Target, a group 1 truncated hemoglobin from a Myxococcales bacterium: MSQTIYDKYGFDAISTIVHDFYGRVLKCDVTAPYFKGYNMERIIKHQTEFLCMLLGGPAKYKGRELEMAHRNLAISEEAFDEVADLLDETLEDHGLTDDEREAVIGAVGATRGVIVRET

Starting design, a 94-residue minibinder: MISLKSFLAFLAAKLRKNPTKESFKEGMKEFEEYRKKGIAYLEEAAKKYPDEAEEYKAELAWFKRRSDDYLQLFEDALDSGNYKGFLFIVRLLN

Predicted complex (target, then binder):
């Protein structure tokens, strides 16, 4: 009953994917400048733990939140589109199925909130 | 208690309007104060609701670790001057 993406692939595979993904981000001219001066080891660890939780890992985060709607929606940018493409390519190269890739991309996108172009 | 996600999104939106060294220094201070309040809230909740203490302790550990990562992002931004990077990275991580 618990065949989550985390159960199928495990921590080590997910960690490898995140490391490979950020390696690609750092080589891409569109995305790399945003990370200049930042501790990539810590960013990769942060995202590995988050992705493991998102995909069904043992860590539980429930947050007892008093939510407020965000009001300053981000404008879609070429860099964010490229990040999404790099993630999808990385997942594919590591053997995730089309359905699994769609699920990961969807879960990651949902946690970023709604990005609406306000023009 | 406003969530970490919502608070950081609010703070990042403020910083986007005026991305200077001064605003980032103030933003980091605001985030540090929020972090202190969040820790205190979860510590008190674990005491007040013994039947849920293990859940609150797990949430506290997660909150400390995630919020510390964002404090590091503030430090990196102030050391490098790469304020656009901060705003972009927060959108990815948060």
């Amino acid at each position: 009953m618990s065949q989550t993406i985390y159960d199928k692939y495990g921590f080590d595979a997910i960690s490898t994917i995140v490391h490979d993904f950020y390696g690609r981000v750092l080589k891409c001219d569109v995305t790399a400048p945003y990370f200049k001066g930042y501790n990539m080891e810590r960013i990769i660890k942060h995202q590995t733990e988050f992705l493991c939780m998102l995909l069904g890992g043992p860590a539980k985060y429930k947050g007892r939140e008093l939510e407020m709607a965000h009001r300053n929606l981000a404008i879609s940018e070429e860099a964010f589109d490229e990040v999404a493409d790099l993630l999808d390519e990385t997942l594919e190269d590591h053997g995730l199925t089309d359905d699994e890739r769609e699920a990961v991309i969807g879960a990651v996108g949902a946690t970023r909130g709604v990005i609406v172009r306000e023009t | 208690m406003i969530s970490l996600k919502s608070f950081l999104a609010f703070l990042a939106a403020k910083l986007r309007k005026n991305p200077t060294k001064e605003s980032f220094k103030e933003g980091m201070k605001e985030f540090e104060e929020y972090r202190k309040k969040g820790i205190a809230y979860l510590e008190e909740a674990a005491k007040k609701y013994p039947d849920e203490a293990e859940e609150y302790k797990a949430e506290l550990a997660w909150f400390k670790r995630r919020s510390d990562d964002y404090l590091q992002l503030f430090e990196d931004a102030l050391d490098s001057g790469n304020y656009k990077g901060f705003l972009f990275i927060v959108r990815l991580l948060n």

The site combined a largely hydrophobic patch on the target (Tyr34, Phe35, Tyr38, Ile43) with a neighbouring helical face carrying Arg42, His46, Glu49 and Phe50, and extended to Tyr61 and Arg64. In the starting model, the binder's fourth helix covered the patch, its third helix ran from Arg64 past His46 to Tyr38, and its N-terminus touched the rim. Every structure and outcome described here was computed, and none was measured. Each variant was built on the current lead and compared with it, beginning with the starting design.

I89T changed a residue in the binder's fourth helix that packed against target Phe35, Tyr38 and Ile43. The variant came out behind in the prediction and was dropped. No reliable binding pose emerged, so its contacts could not be read. Threonine keeps the branching of isoleucine but is smaller and carries a hydroxyl, which probably suited these nonpolar neighbours poorly.

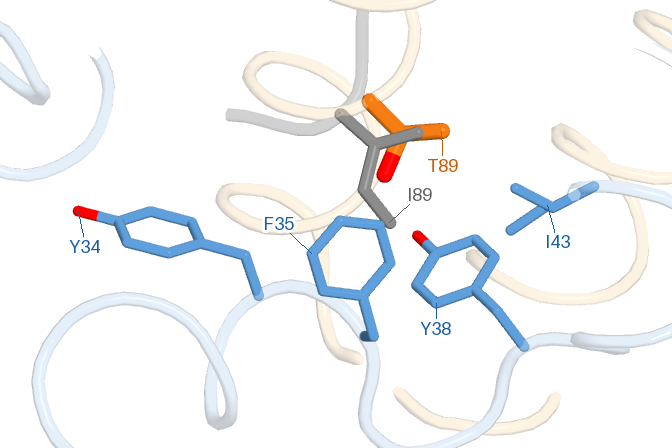
I89T beside target Tyr34, Phe35, Tyr38 and Ile43, with the old side chain in gray, the new one in orange and target residues in blue. In every panel, a dashed line is a polar contact in that particular model; the text counts only contacts that most of the models share.

S3P altered the binder's N-terminal loop, where serine rested against target Glu65. The prediction came out about level, and serine stayed. Proline made no consistent target contact, and binder Glu59 lost its hydrogen bond to the backbone of target Arg64. Neither interaction appeared to matter much.

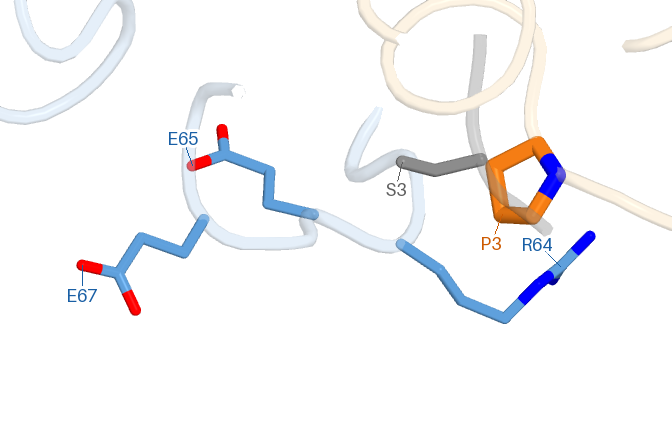
S3P with target Arg64, Glu65 and Glu67.

W62M replaced a tryptophan in the binder's third helix that lay against target Tyr61. This variant ended roughly even with the current lead and was not kept. Methionine still packed on Tyr61, suggesting that a flexible nonpolar chain could stand in for the large ring.

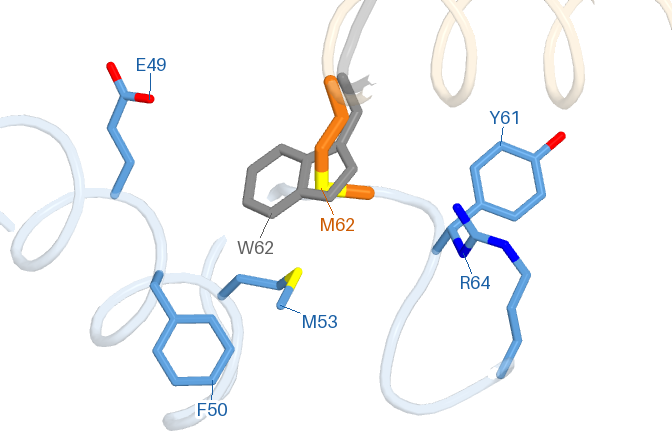
W62M with target Glu49, Phe50, Met53, Tyr61 and Arg64.

F10L concerned a phenylalanine in the binder's first helix that had no regular contact with the target. The predicted standing hardly moved, so phenylalanine remained. Leucine was likewise out of contact. Elsewhere, binder Ala77 settled against target Tyr38 and the hydrogen bond from binder Glu59 to target Arg64 disappeared, with no evident net effect.

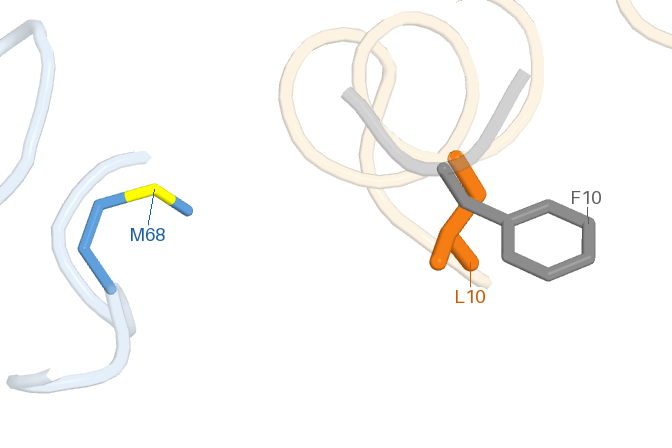
F10L with target Met68.

E52D shortened a binder loop residue that formed a salt bridge with target Arg64. It came out neither ahead nor behind and was set aside. Aspartate no longer engaged the target, and the same shifts at binder Ala77 and Glu59 recurred. The bridge seemed dispensable, as ion pairs often are when water competes for both charges.

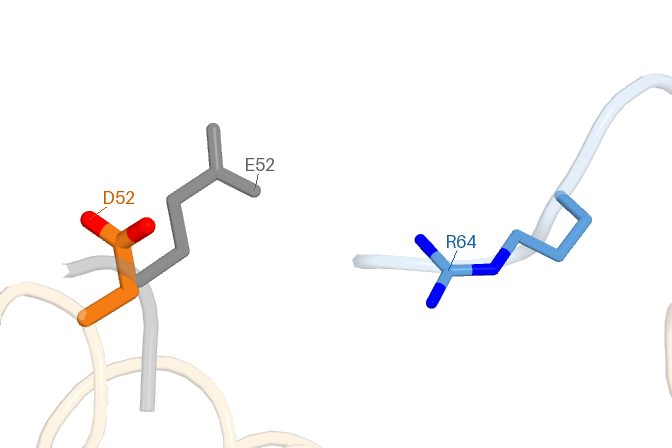
E52D with target Arg64.

Y56W enlarged a residue in the binder's third helix that both packed against and hydrogen-bonded to target Arg64. The result was close to a tie, and the lead was unchanged. Tryptophan only grazed Arg64, while binder Ala77 again met target Tyr38. This was further evidence that a close hold on Arg64 contributed little.

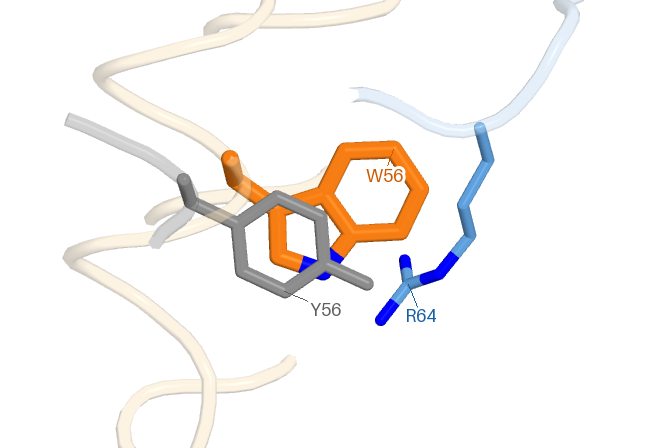
Y56W with target Arg64.

W62F returned to the binder tryptophan lying on target Tyr61. The prediction placed it alongside the current lead, and it was not adopted. Phenylalanine packed on target Met53 as well as Tyr61, and binder Ala77 touched target Tyr38. With tryptophan, methionine and phenylalanine performing alike, the position appeared to accept bulky nonpolar side chains of varied shape.

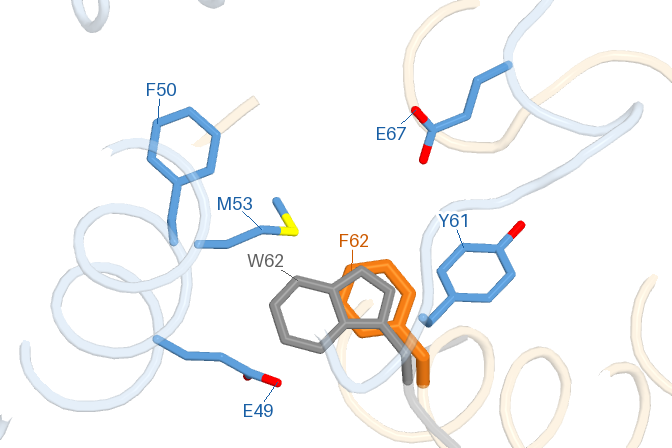
W62F with target Glu49, Phe50, Met53, Tyr61 and Glu67.

I2K put a charge in the binder's N-terminal loop, where isoleucine packed on target Met68. No clear difference emerged in the prediction, and isoleucine was retained. Lysine merely brushed target Glu67, without forming a salt bridge. The hydrophobic contact at this end of the chain was apparently expendable.

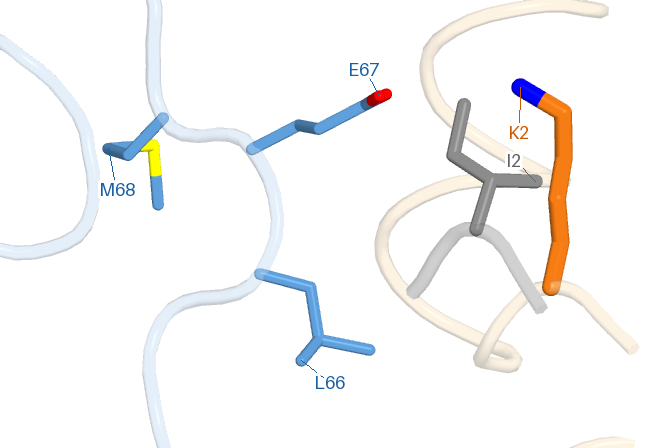
I2K with target Leu66, Glu67 and Met68.

L87I exchanged isomers in the binder's fourth helix, at a leucine with no persistent target contact. The variant came out ahead in the prediction and became the current lead. Isoleucine made only glancing contact with target Ile115, but the backbone of binder Leu92 gained a hydrogen bond to target Gln47, and binder Ala77 packed on target Tyr38. The Ala77 contact had also appeared in neutral variants, so it was an unlikely explanation by itself. A subtle reseating of the helix was possible, though the contacts did not establish a cause.

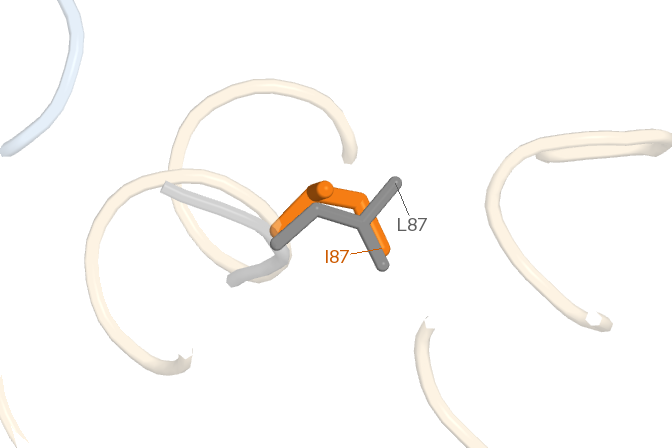
L87I, with no target residue near enough to be drawn.

K5P changed a lysine early in the binder's first helix that hydrogen-bonded to the backbone of target Thr111. The prediction put this variant ahead, and it was carried forward along with L87I. Proline had no lasting target contact, so new interactions did not account for the gain. Proline is often well tolerated in the first turn of a helix and may have steadied it. Removing a positive charge near target Arg112 may also have helped.

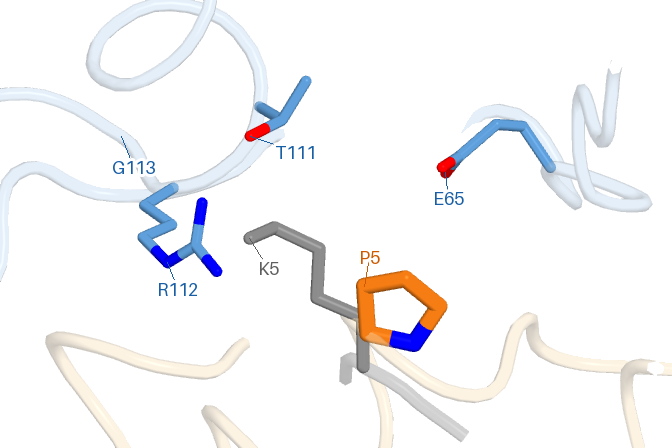
K5P with target Glu65, Thr111, Arg112 and Gly113.

R66F replaced an arginine in the binder's third helix that hydrogen-bonded to target His46, packed on His46 and Phe50, and sat near the like charge of target Arg112. It came out ahead of the current lead and took its place. Phenylalanine packed against target His46, Glu49, Phe50, Met53 and Tyr61. Binder Pro5 now reached Tyr61 too, and the backbone of binder Leu93 bonded to His46, while the bond from binder Leu92 to target Gln47 was lost. The surroundings were largely aromatic and nonpolar, so a neutral ring probably fitted them better while also removing a repulsion.

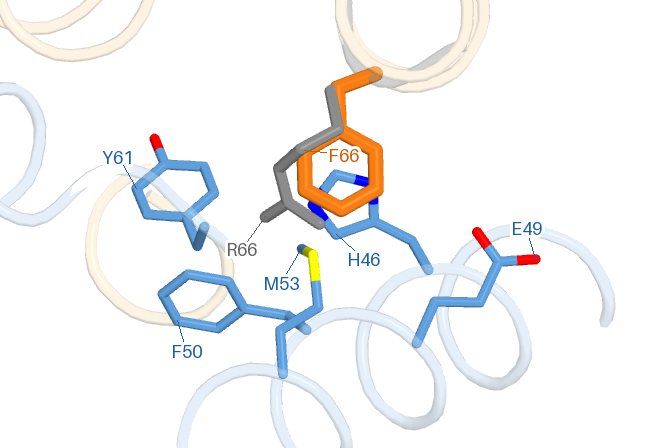
R66F with target His46, Glu49, Phe50, Met53 and Tyr61.

I89K revisited the binder isoleucine that sat against target Phe35, Tyr38 and Ile43. This variant fell far behind in the prediction and was discarded. Lysine kept those neighbours and added a hydrogen bond to the backbone of target Tyr34. However, binder Phe66 stopped packing on target Tyr61, binder Asp69 stopped packing on target Arg42, and binder Asn82 lost its own bond to the Tyr34 backbone. The new hydrogen bond probably could not repay the cost of placing a charge in a hydrophobic patch.

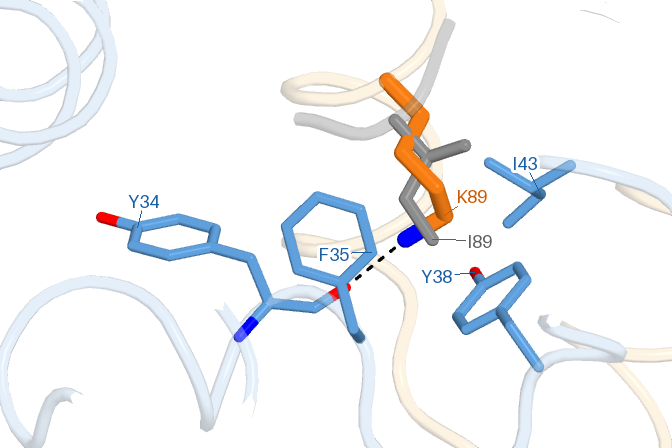
I89K with target Tyr34, Phe35, Tyr38 and Ile43.

R16E reversed the charge of a residue in the binder's first helix that leaned on target Ile75. The two designs came out about equal, and arginine stayed. Glutamate only skimmed target Ala74 and Ile75, so neither the charge nor the packing seemed important at this edge.

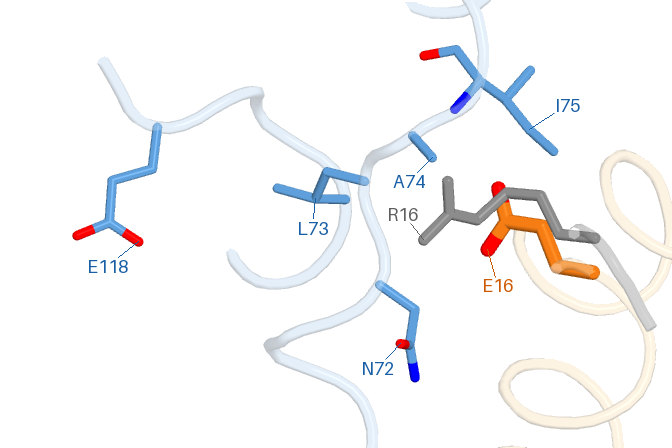
R16E with target Asn72, Leu73, Ala74, Ile75 and Glu118.

D68E lengthened an acidic residue in the binder's third helix that was salt-bridged to target Arg42. The prediction was essentially unmoved, and the substitution was not kept. Glutamate lost steady contact with the target, while binder Ala9 and the backbone of binder Asn94 picked up contacts with target Arg71. Those may have compensated, or the bridge may have been secondary to the one Arg42 made with binder Asp69.

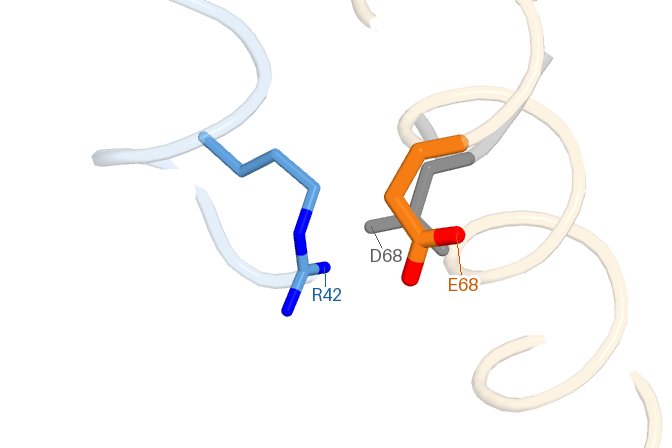
D68E with target Arg42.

Q72E added a negative charge one turn further along that helix, where glutamine packed on target Arg42. It came out ahead in the prediction and joined the current lead. Glutamate formed a salt bridge with Arg42 and a hydrogen bond with target Asn39, packing against both. Binder Asp68 gave up its bridge to Arg42 and binder Leu92 left target Phe35, while binder Ser3 and Pro5 gained contacts with target Gly63. Position 72 seemed a better place for an acid than position 68, since one carboxylate could serve both Arg42 and Asn39.

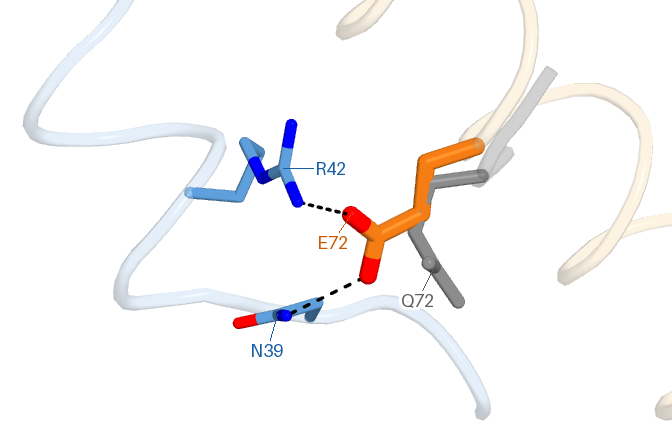
Q72E with target Asn39 and Arg42.

A77E replaced the small alanine in the binder's third helix that had come to rest on target Tyr38. The variant came out far behind and was not carried forward. Glutamate still packed on Tyr38 and even hydrogen-bonded to it, but contacts shifted widely. Binder Ser3 lost its bond to target Gly63, Pro5 its packing there, and Glu59 its salt bridge to target Lys62, while binder Arg16 and Arg91 found new partners in target Asn72 and Leu73. A larger, charged side chain probably crowded the snug fit around Tyr38 and disturbed the pose.

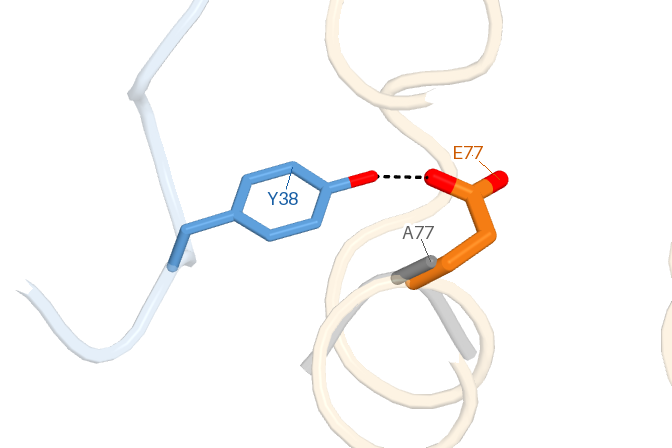
A77E with target Tyr38.

I89M offered a nonpolar alternative to the binder isoleucine against target Phe35, Tyr38 and Ile43. The prediction left it behind the current lead, and isoleucine was kept. Methionine preserved that packing, and binder Leu92 gained contacts with target Tyr22 and Phe35. Binder Ser3 nevertheless separated from target Gly63, and the salt bridge between binder Glu59 and target Lys62 broke. Taken with threonine and lysine, this suggested that the position needed both the hydrophobicity and the compact, branched shape of isoleucine.

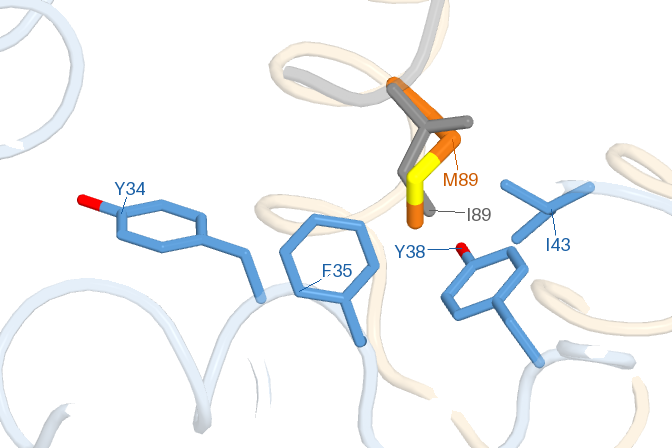
I89M with target Tyr34, Phe35, Tyr38 and Ile43.

The best design overall carried K5P+R66F+Q72E+L87I. It came out far ahead of the starting design in the prediction, and its interface was modelled with confidence.

Final sequence: MISLPSFLAFLAAKLRKNPTKESFKEGMKEFEEYRKKGIAYLEEAAKKYPDEAEEYKAELAWFKRFSDDYLELFEDALDSGNYKGFIFIVRLLN

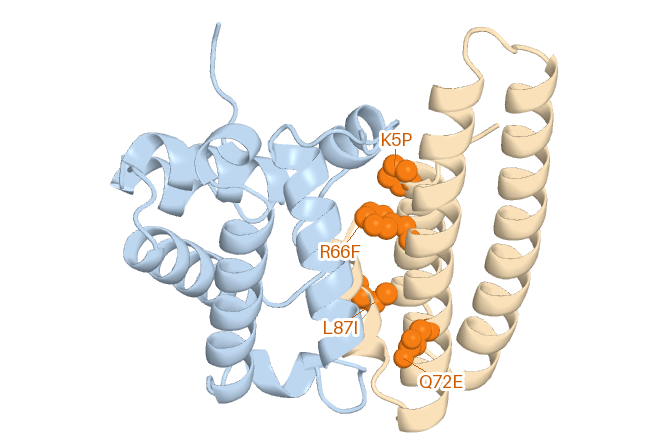
The whole final complex, with the target in pale blue, the binder in pale orange and the side chains that differ from the start as orange spheres.

The predictions favored close, nonpolar coverage of the target patch formed by Tyr34, Phe35, Tyr38 and Ile43. Isoleucine was preferred at binder position 89 and alanine over glutamate at 77. Binder Leu73, Phe88 and Leu93 added packing and Asn82 bonded to the target backbone, although these were never varied. Against target His46, Phe50, Met53 and Tyr61, the predictions favored an aromatic ring over arginine at binder position 66, with any of the bulky nonpolar residues tried at 62. Target Arg42 and Asn39 were best met by glutamate at binder position 72, supported by Asp69 on Arg42 and His46. Proline at binder position 5 and isoleucine at 87 also helped, perhaps indirectly.

The substitutions to avoid were those that put charge or polarity into the packing around target Tyr38, even when they made a new hydrogen bond, and those that changed the shape of binder Ile89. Rim contacts with target Arg64, Glu65, Met68 and Ile75 could be weakened or lost with little predicted effect.